# Fitting a helical minibinder to ribonuclease H

A protein surface that mixes hydrocarbon with polar groups poses a double problem: a partner must cover the oily side chains without stranding the polar ones away from water. This site on ribonuclease H from an Omnitrophica bacterium, built from helices, a strand and loops, was approached with a 70-residue minibinder.

Target sequence: MMIEIFTDGASLGNPGFSGIGVLIYKNRKIIKEISLYIGETTNNFAEYMALIFSLQNLLALKEEGPFIIYMDSELVVNQVKGKYKVKNKSLYPLNILAKNLIALLGDIQIIHKKREENKLADSLAKRAANLKSPKLIFK

Starting binder: QEAQVKAVQNAFRTGSDEAIDAIIAVRKAAHRAGDDEFLEILEKGMREATDDPEYKKRIEKKLEKFFKEQ

The predicted pose of the binder on its target:
Amino acid sequence: MMIEIFTDGASLGNPGFSGIGVLIYKNRKIIKEISLYIGETTNNFAEYMALIFSLQNLLALKEEGPFIIYMDSELVVNQVKGKYKVKNKSLYPLNILAKNLIALLGDIQIIHKKREENKLADSLAKRAANLKSPKLIFK
Amino acid sequence: QEAQVKAVQNAFRTGSDEAIDAIIAVRKAAHRAGDDEFLEILEKGMREATDDPEYKKRIEKKLEKFFKEQ
């Protein structure tokens, strides 16, 4: 049993209208798809929001791992792994929340993927930013 | 749920302007998503995030402004 998430945060400017995309797979079959407007934010803020909502959705499933979250933000992935310092004061509370939620899940990996391997999540995030509304496509 | 409430509380304990803005942004997004479970976790964590009464008043003021703009 494996649960995988592909997620992305997108901003139409830095800062700009922003959205997140989340694709949740269970045993390689999609079970949930999120396209959510999050307001006007920076690119990195949106990426953290995408991670936080992915982590909360995993917790809400109340299933055991293994869990994998794929992101195309090298910065966010390395900051939650403790490899990069978080000096940006706007990102710091989100970094701490993400790390706290990761700790609650236990058996989880956060893995960097190239943007071309994360296109569906990117499209969901950009769609939400352009439409400024949440849309749940799959339950 | 109590573990997630503590996770939120811990992340925003400083009560800095940045922490307040960040947790409000997450709460706004949870509200837009219709994620009532996460919204409840965030609301409880927000109320317990700081020991400083001055910061609690600032959080409540920002929340009042948010609800009035809805």

All structures and binding effects described here were calculated, not measured. Each mutant was made from the working design, the best so far, and compared with it. Mutations always refer to the binder, and target residues are marked as such.

## Helix 2 and the hydrophobic center

The first mutant was A3->M + A25->R + I41->V. A3 had rested on target L104, A25 on target F45, and I41 had grazed target Q56. Predicted affinity was essentially unchanged, and the starting design stayed. M3 and R25 kept their partners, R25 added a hydrogen bond to the backbone of target E40, and V41 had no steady contact. The extra bond brought no evident net gain.

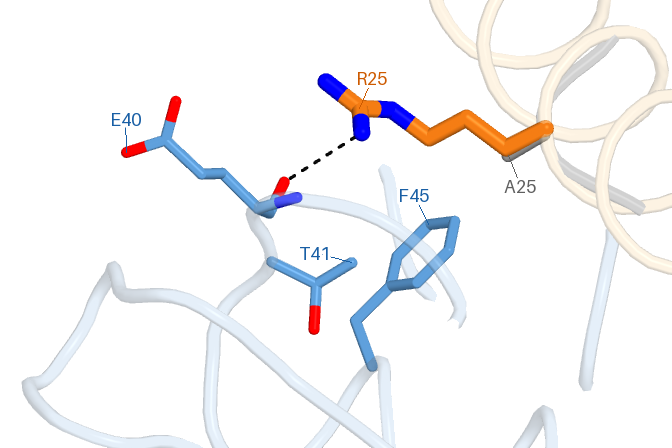
A25->R near target E40, T41 and F45, with the old side chain gray, the new one orange and target residues blue. The close-ups each come from a single predicted structure, whose polar contacts are dashed; the text follows the consensus of the predictions, so the two can differ.

In A3->G + G15->E + V26->L, the valine had lain against target M49 and F53; A3 touched target L104, and G15 had no steady partner. This mutant was a better predicted binder and became the working design. L26 additionally reached target I52 and L94, while A25 gained target M49. G3 only brushed the target and E15 stayed clear, so better filling of the hydrophobic center by leucine was the likeliest cause, though it was not isolated.

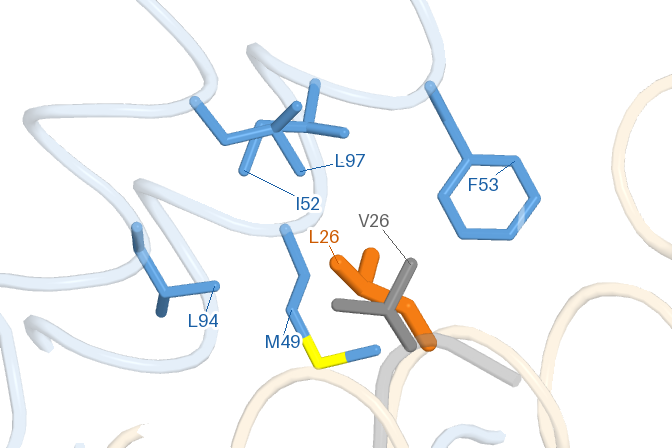
V26->L among target M49, I52, F53, L94 and L97.

Next, G3->Y + A7->Y + A22->L enlarged residues that had skimmed target L104, met target N100 and L101, and met target F45 and L94, respectively. Predicted affinity fell sharply. Both tyrosines reached target L104, and the Y7 backbone hydrogen-bonded to target N100, but L22 traded target F45 for P93 and A25 lost target M49. The added bulk may have shifted the helices.

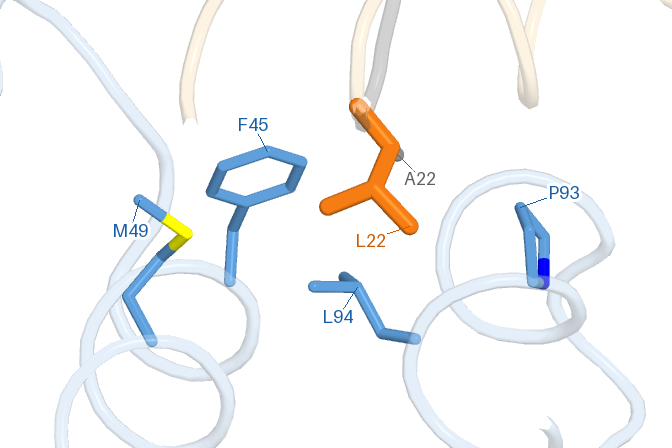
A22->L beside target F45, M49, P93 and L94.

A11->G + L26->A + F38->L trimmed the central leucine, the alanine on target P93 and the ring against target I52, F53 and Q56. The result was expected to be a much weaker binder. It could not be placed reliably, plausibly because hydrophobic surface was removed and glycine loosened helix 1.

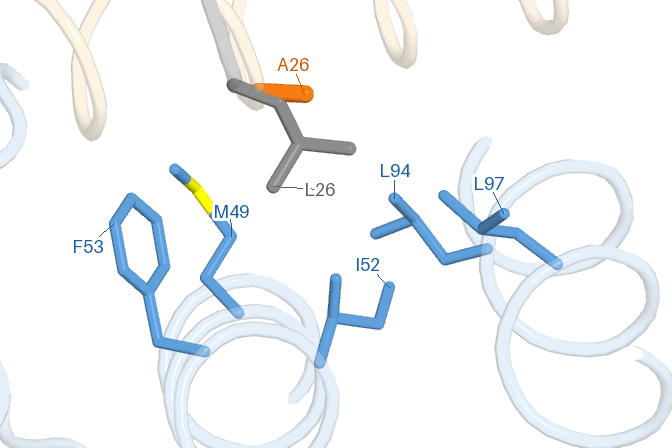
L26->A overlaid on the earlier design's pose, with target M49, I52, F53, L94 and L97.

## The polar rim and its neighbors

Before R13->Y + E18->Q + A19->L, R13 hydrogen-bonded to target Y92 and lay along I96, E18 met target K89 and S90, and A19 touched target P93. The mutant was a far poorer predicted binder. Q18 and L19 kept those partners, but Y13 lost steady contact and A25 left target M49. Losing arginine's bond, or the negative charge near target K89, could have contributed.

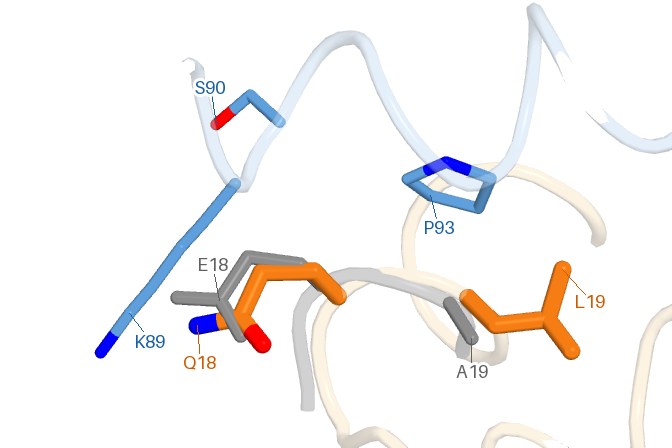
E18->Q and A19->L with target K89, S90 and P93.

Q4->R + R13->A + L63->I replaced that arginine, a noncontacting leucine, and a glutamine that hydrogen-bonded to target Q56 and touched L59 and L101. Predicted affinity fell. R4 preserved these contacts and added target L104, and E37 gained a hydrogen bond to target Q56. However, A13 and I63 had no steady partners and A25 lost target M49, so the losses apparently outweighed the gains.

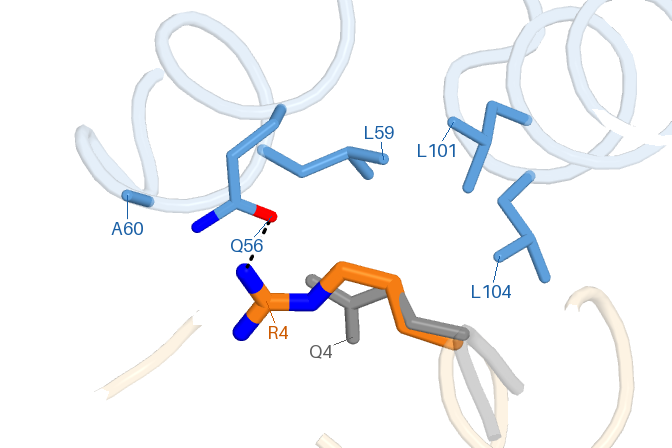
Q4->R with target Q56, L59, A60, L101 and L104.

E18->A + L26->M + F38->Y altered the glutamate by target K89 and both large residues on target I52 and F53. A steep drop in predicted affinity followed. No dependable arrangement emerged, leaving the lost charge, flexible methionine and added hydroxyl all possible causes.

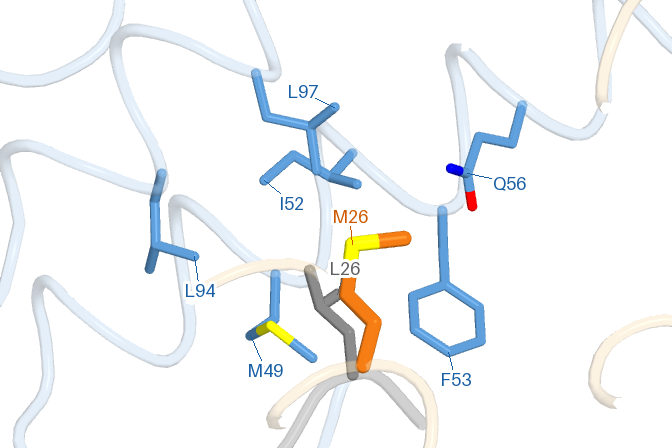
L26->M among target M49, I52, F53, Q56, L94 and L97.

For A7->K + A11->G + R13->K, the original partners were target N100 and L101, target P93, and target Y92 and I96, respectively. This mutant was expected to be a far weaker binder, and its position was uncertain. Lysine may have been too large for position 7, or a poor substitute for arginine's flat hydrogen-bonding group.

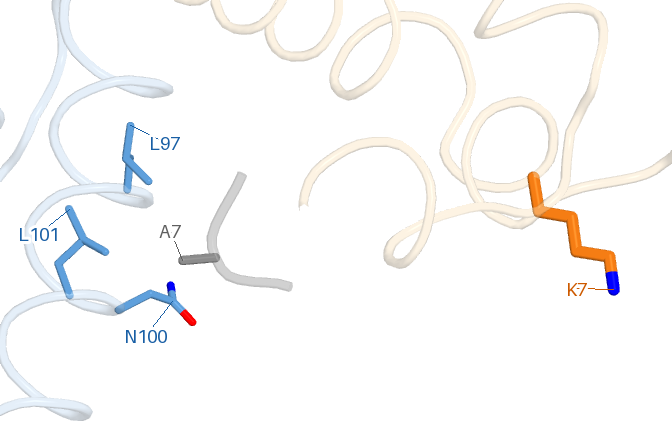
A7->K overlaid on the earlier design's pose, with target L97, N100 and L101.

T14->V + A19->I + F38->Y changed residues resting on target Y92, on target P93, and on target I52, F53 and Q56. Predicted affinity fell a long way. All three kept their partners, although A25 lost target M49. The contacts did not explain so large a decline.

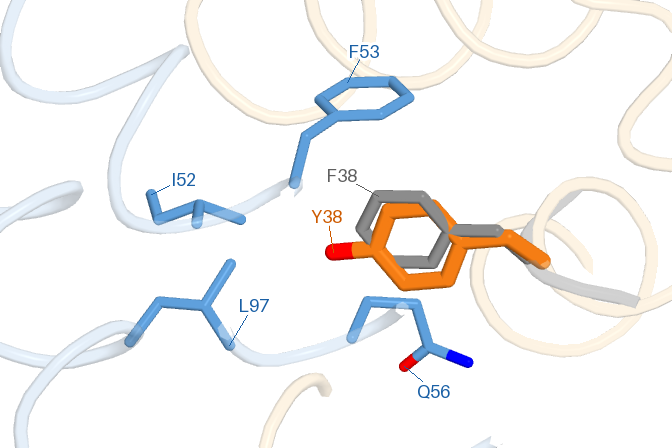
F38->Y beside target I52, F53, Q56 and L97.

## Helix 1 and the target surface around P93

Q4->M + V8->I + E18->Y replaced the hydrogen-bond partner of target Q56, a valine grazing target L97, and the glutamate at target K89 and S90. It was a poorer predicted binder. I8 and Y18 had the same neighbors as before, but M4 touched target Q56 and L59 without the bond, and F38 lost target I52. Removing polar complementarity probably cost something.

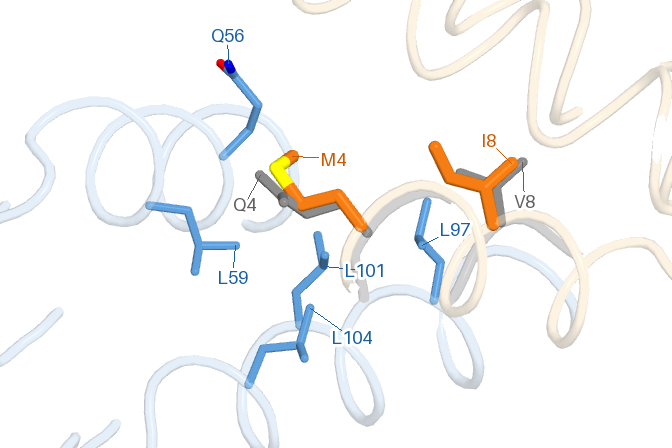
Q4->M and V8->I with target Q56, L59, L97, L101 and L104.

With V8->R + A11->Y + E37->N, the old contacts were light ones from V8 to target L97 and from E37 to target Q56 and A60, plus A11 on target P93. Predicted affinity dropped heavily, and the complex could not be modelled with confidence. A charge near leucine or a ring in alanine's space may have been responsible.

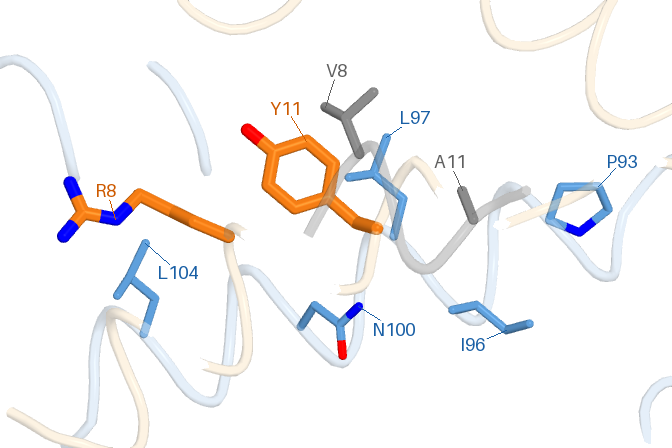
A11->Y and V8->R with target P93, I96, L97, N100 and L104.

R13->K + E18->R + A22->V changed the partners of target Y92 and I96, target K89 and S90, and target F45 and L94. The combination was a much poorer predicted binder, with no trustworthy placement. Arginine could have repelled target K89, and branched valine suits a helix less well than alanine.

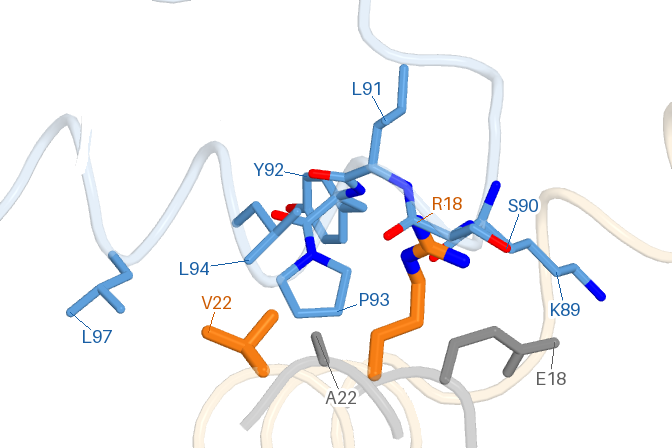
E18->R and A22->V overlaid on the earlier design's pose, with target K89 through L94 and L97.

## Along helix 2, between strand and center

In Q1->S + A33->L + D52->N, only A33 had a steady partner, target L36. Predicted affinity rose, and this mutant became the working design. L33 spanned target I34, L36 and F53, while S1 and N52 remained out of contact. Extending hydrophobic cover onto the strand probably supplied the gain, although the other mutations could have helped indirectly.

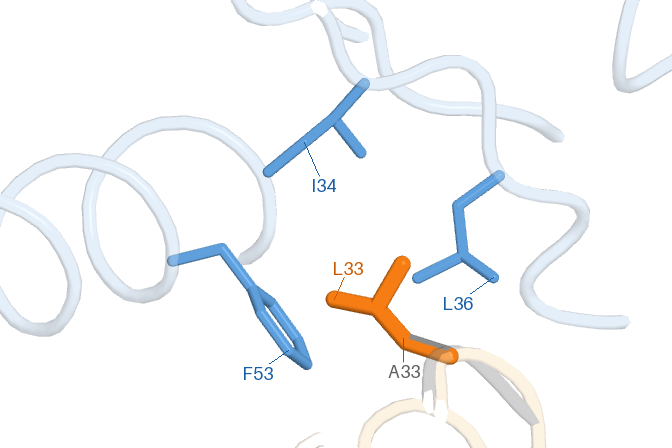
A33->L against target I34, L36 and F53.

L26->Q + A29->S + D35->G changed the central leucine, an alanine on target F53 and an aspartate skimming target Q56. It was expected to be a much weaker binder. Its placement was unresolved, consistent with the cost of burying polar groups against hydrocarbon.

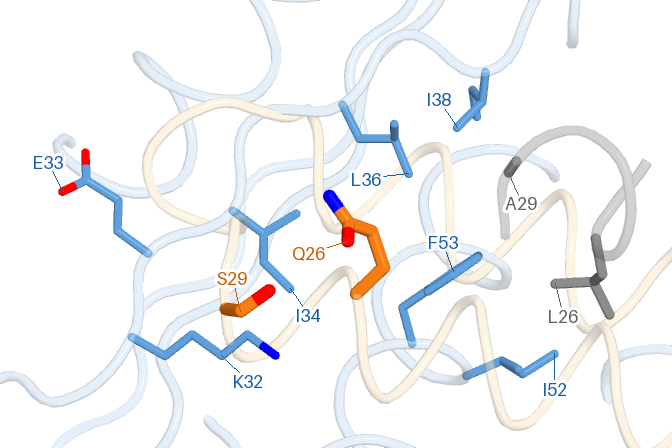
L26->Q and A29->S overlaid on the earlier design's pose, with target K32, E33, I34, L36, I38, I52 and F53.

A11->F + E18->F + L26->I replaced the residues at target P93, at target K89 and S90, and in the center. Predicted affinity fell steeply. F11 added target L97 and F18 added target P93, but I26 no longer reached target I52 or L94. Helix 1 gained some contacts, yet the side-chain hydrogen bonds of N10 to target N100 and R13 to target Y92 disappeared, suggesting a displaced fit.

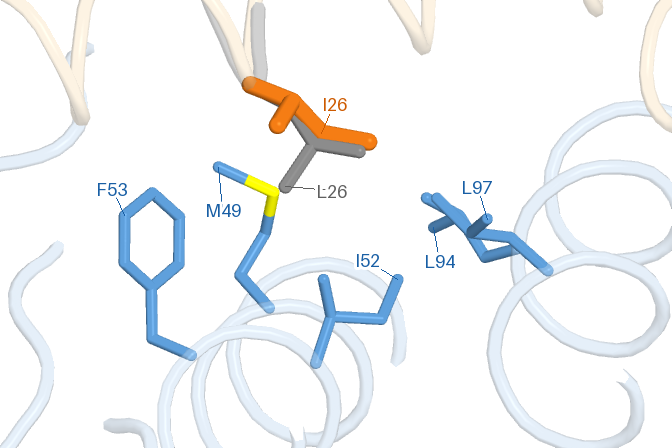
L26->I among target M49, I52, F53, L94 and L97.

T14->S + E18->F + L26->F changed the same glutamate and leucine, along with the threonine on target Y92. This was a far poorer predicted binder. F18 and F26 retained their partners, and A11 and F12 gained contacts, but S14, R13 and A19 lost their hold on target Y92, I96 and P93. Larger rings may have lifted the neighboring loop away.

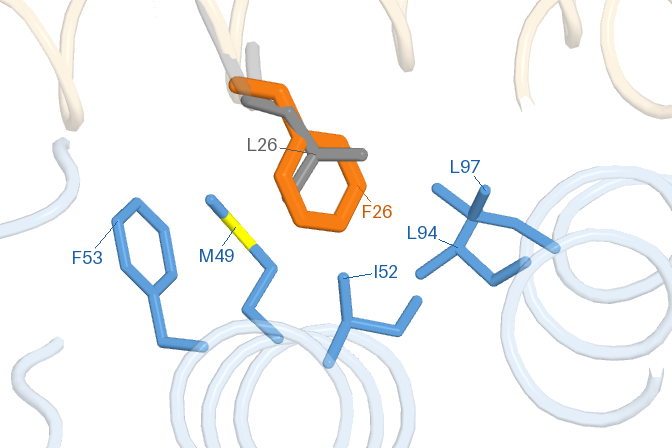
L26->F among target M49, I52, F53, L94 and L97.

## The assembled interface

The best design carried Q1->S + A3->G + G15->E + V26->L + A33->L + D52->N. It was a far better predicted binder than the start, with a confidently modelled interface.

Final binder: SEGQVKAVQNAFRTESDEAIDAIIALRKAAHRLGDDEFLEILEKGMREATDNPEYKKRIEKKLEKFFKEQ

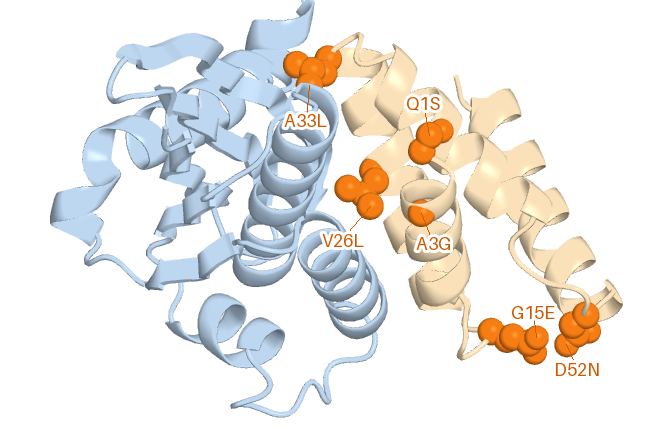
The final complex, with the target pale blue, the binder pale orange and side chains differing from the start as orange spheres.

The predictions favored a continuous hydrophobic center: L26 on target M49, I52, F53 and L94, L33 toward target I34 and L36, and F38 against target I52, F53 and Q56. Alanines at 7, 11, 19, 22, 25, 29 and 30 surrounded these residues, probably letting the helices approach closely.

At the rim, the favored design had hydrogen bonds from Q4, N10 and R13 to target Q56, N100 and Y92. It also kept T14 on target Y92, E18 near target K89, and a salt bridge from E37 to target K62.

Because mutations came in groups, individual attributions remained tentative. The predictions argued against replacing leucine at 26, enlarging the alanines at 7, 11, 19 and 22, adding a hydroxyl at 38, or giving up R13 or E18.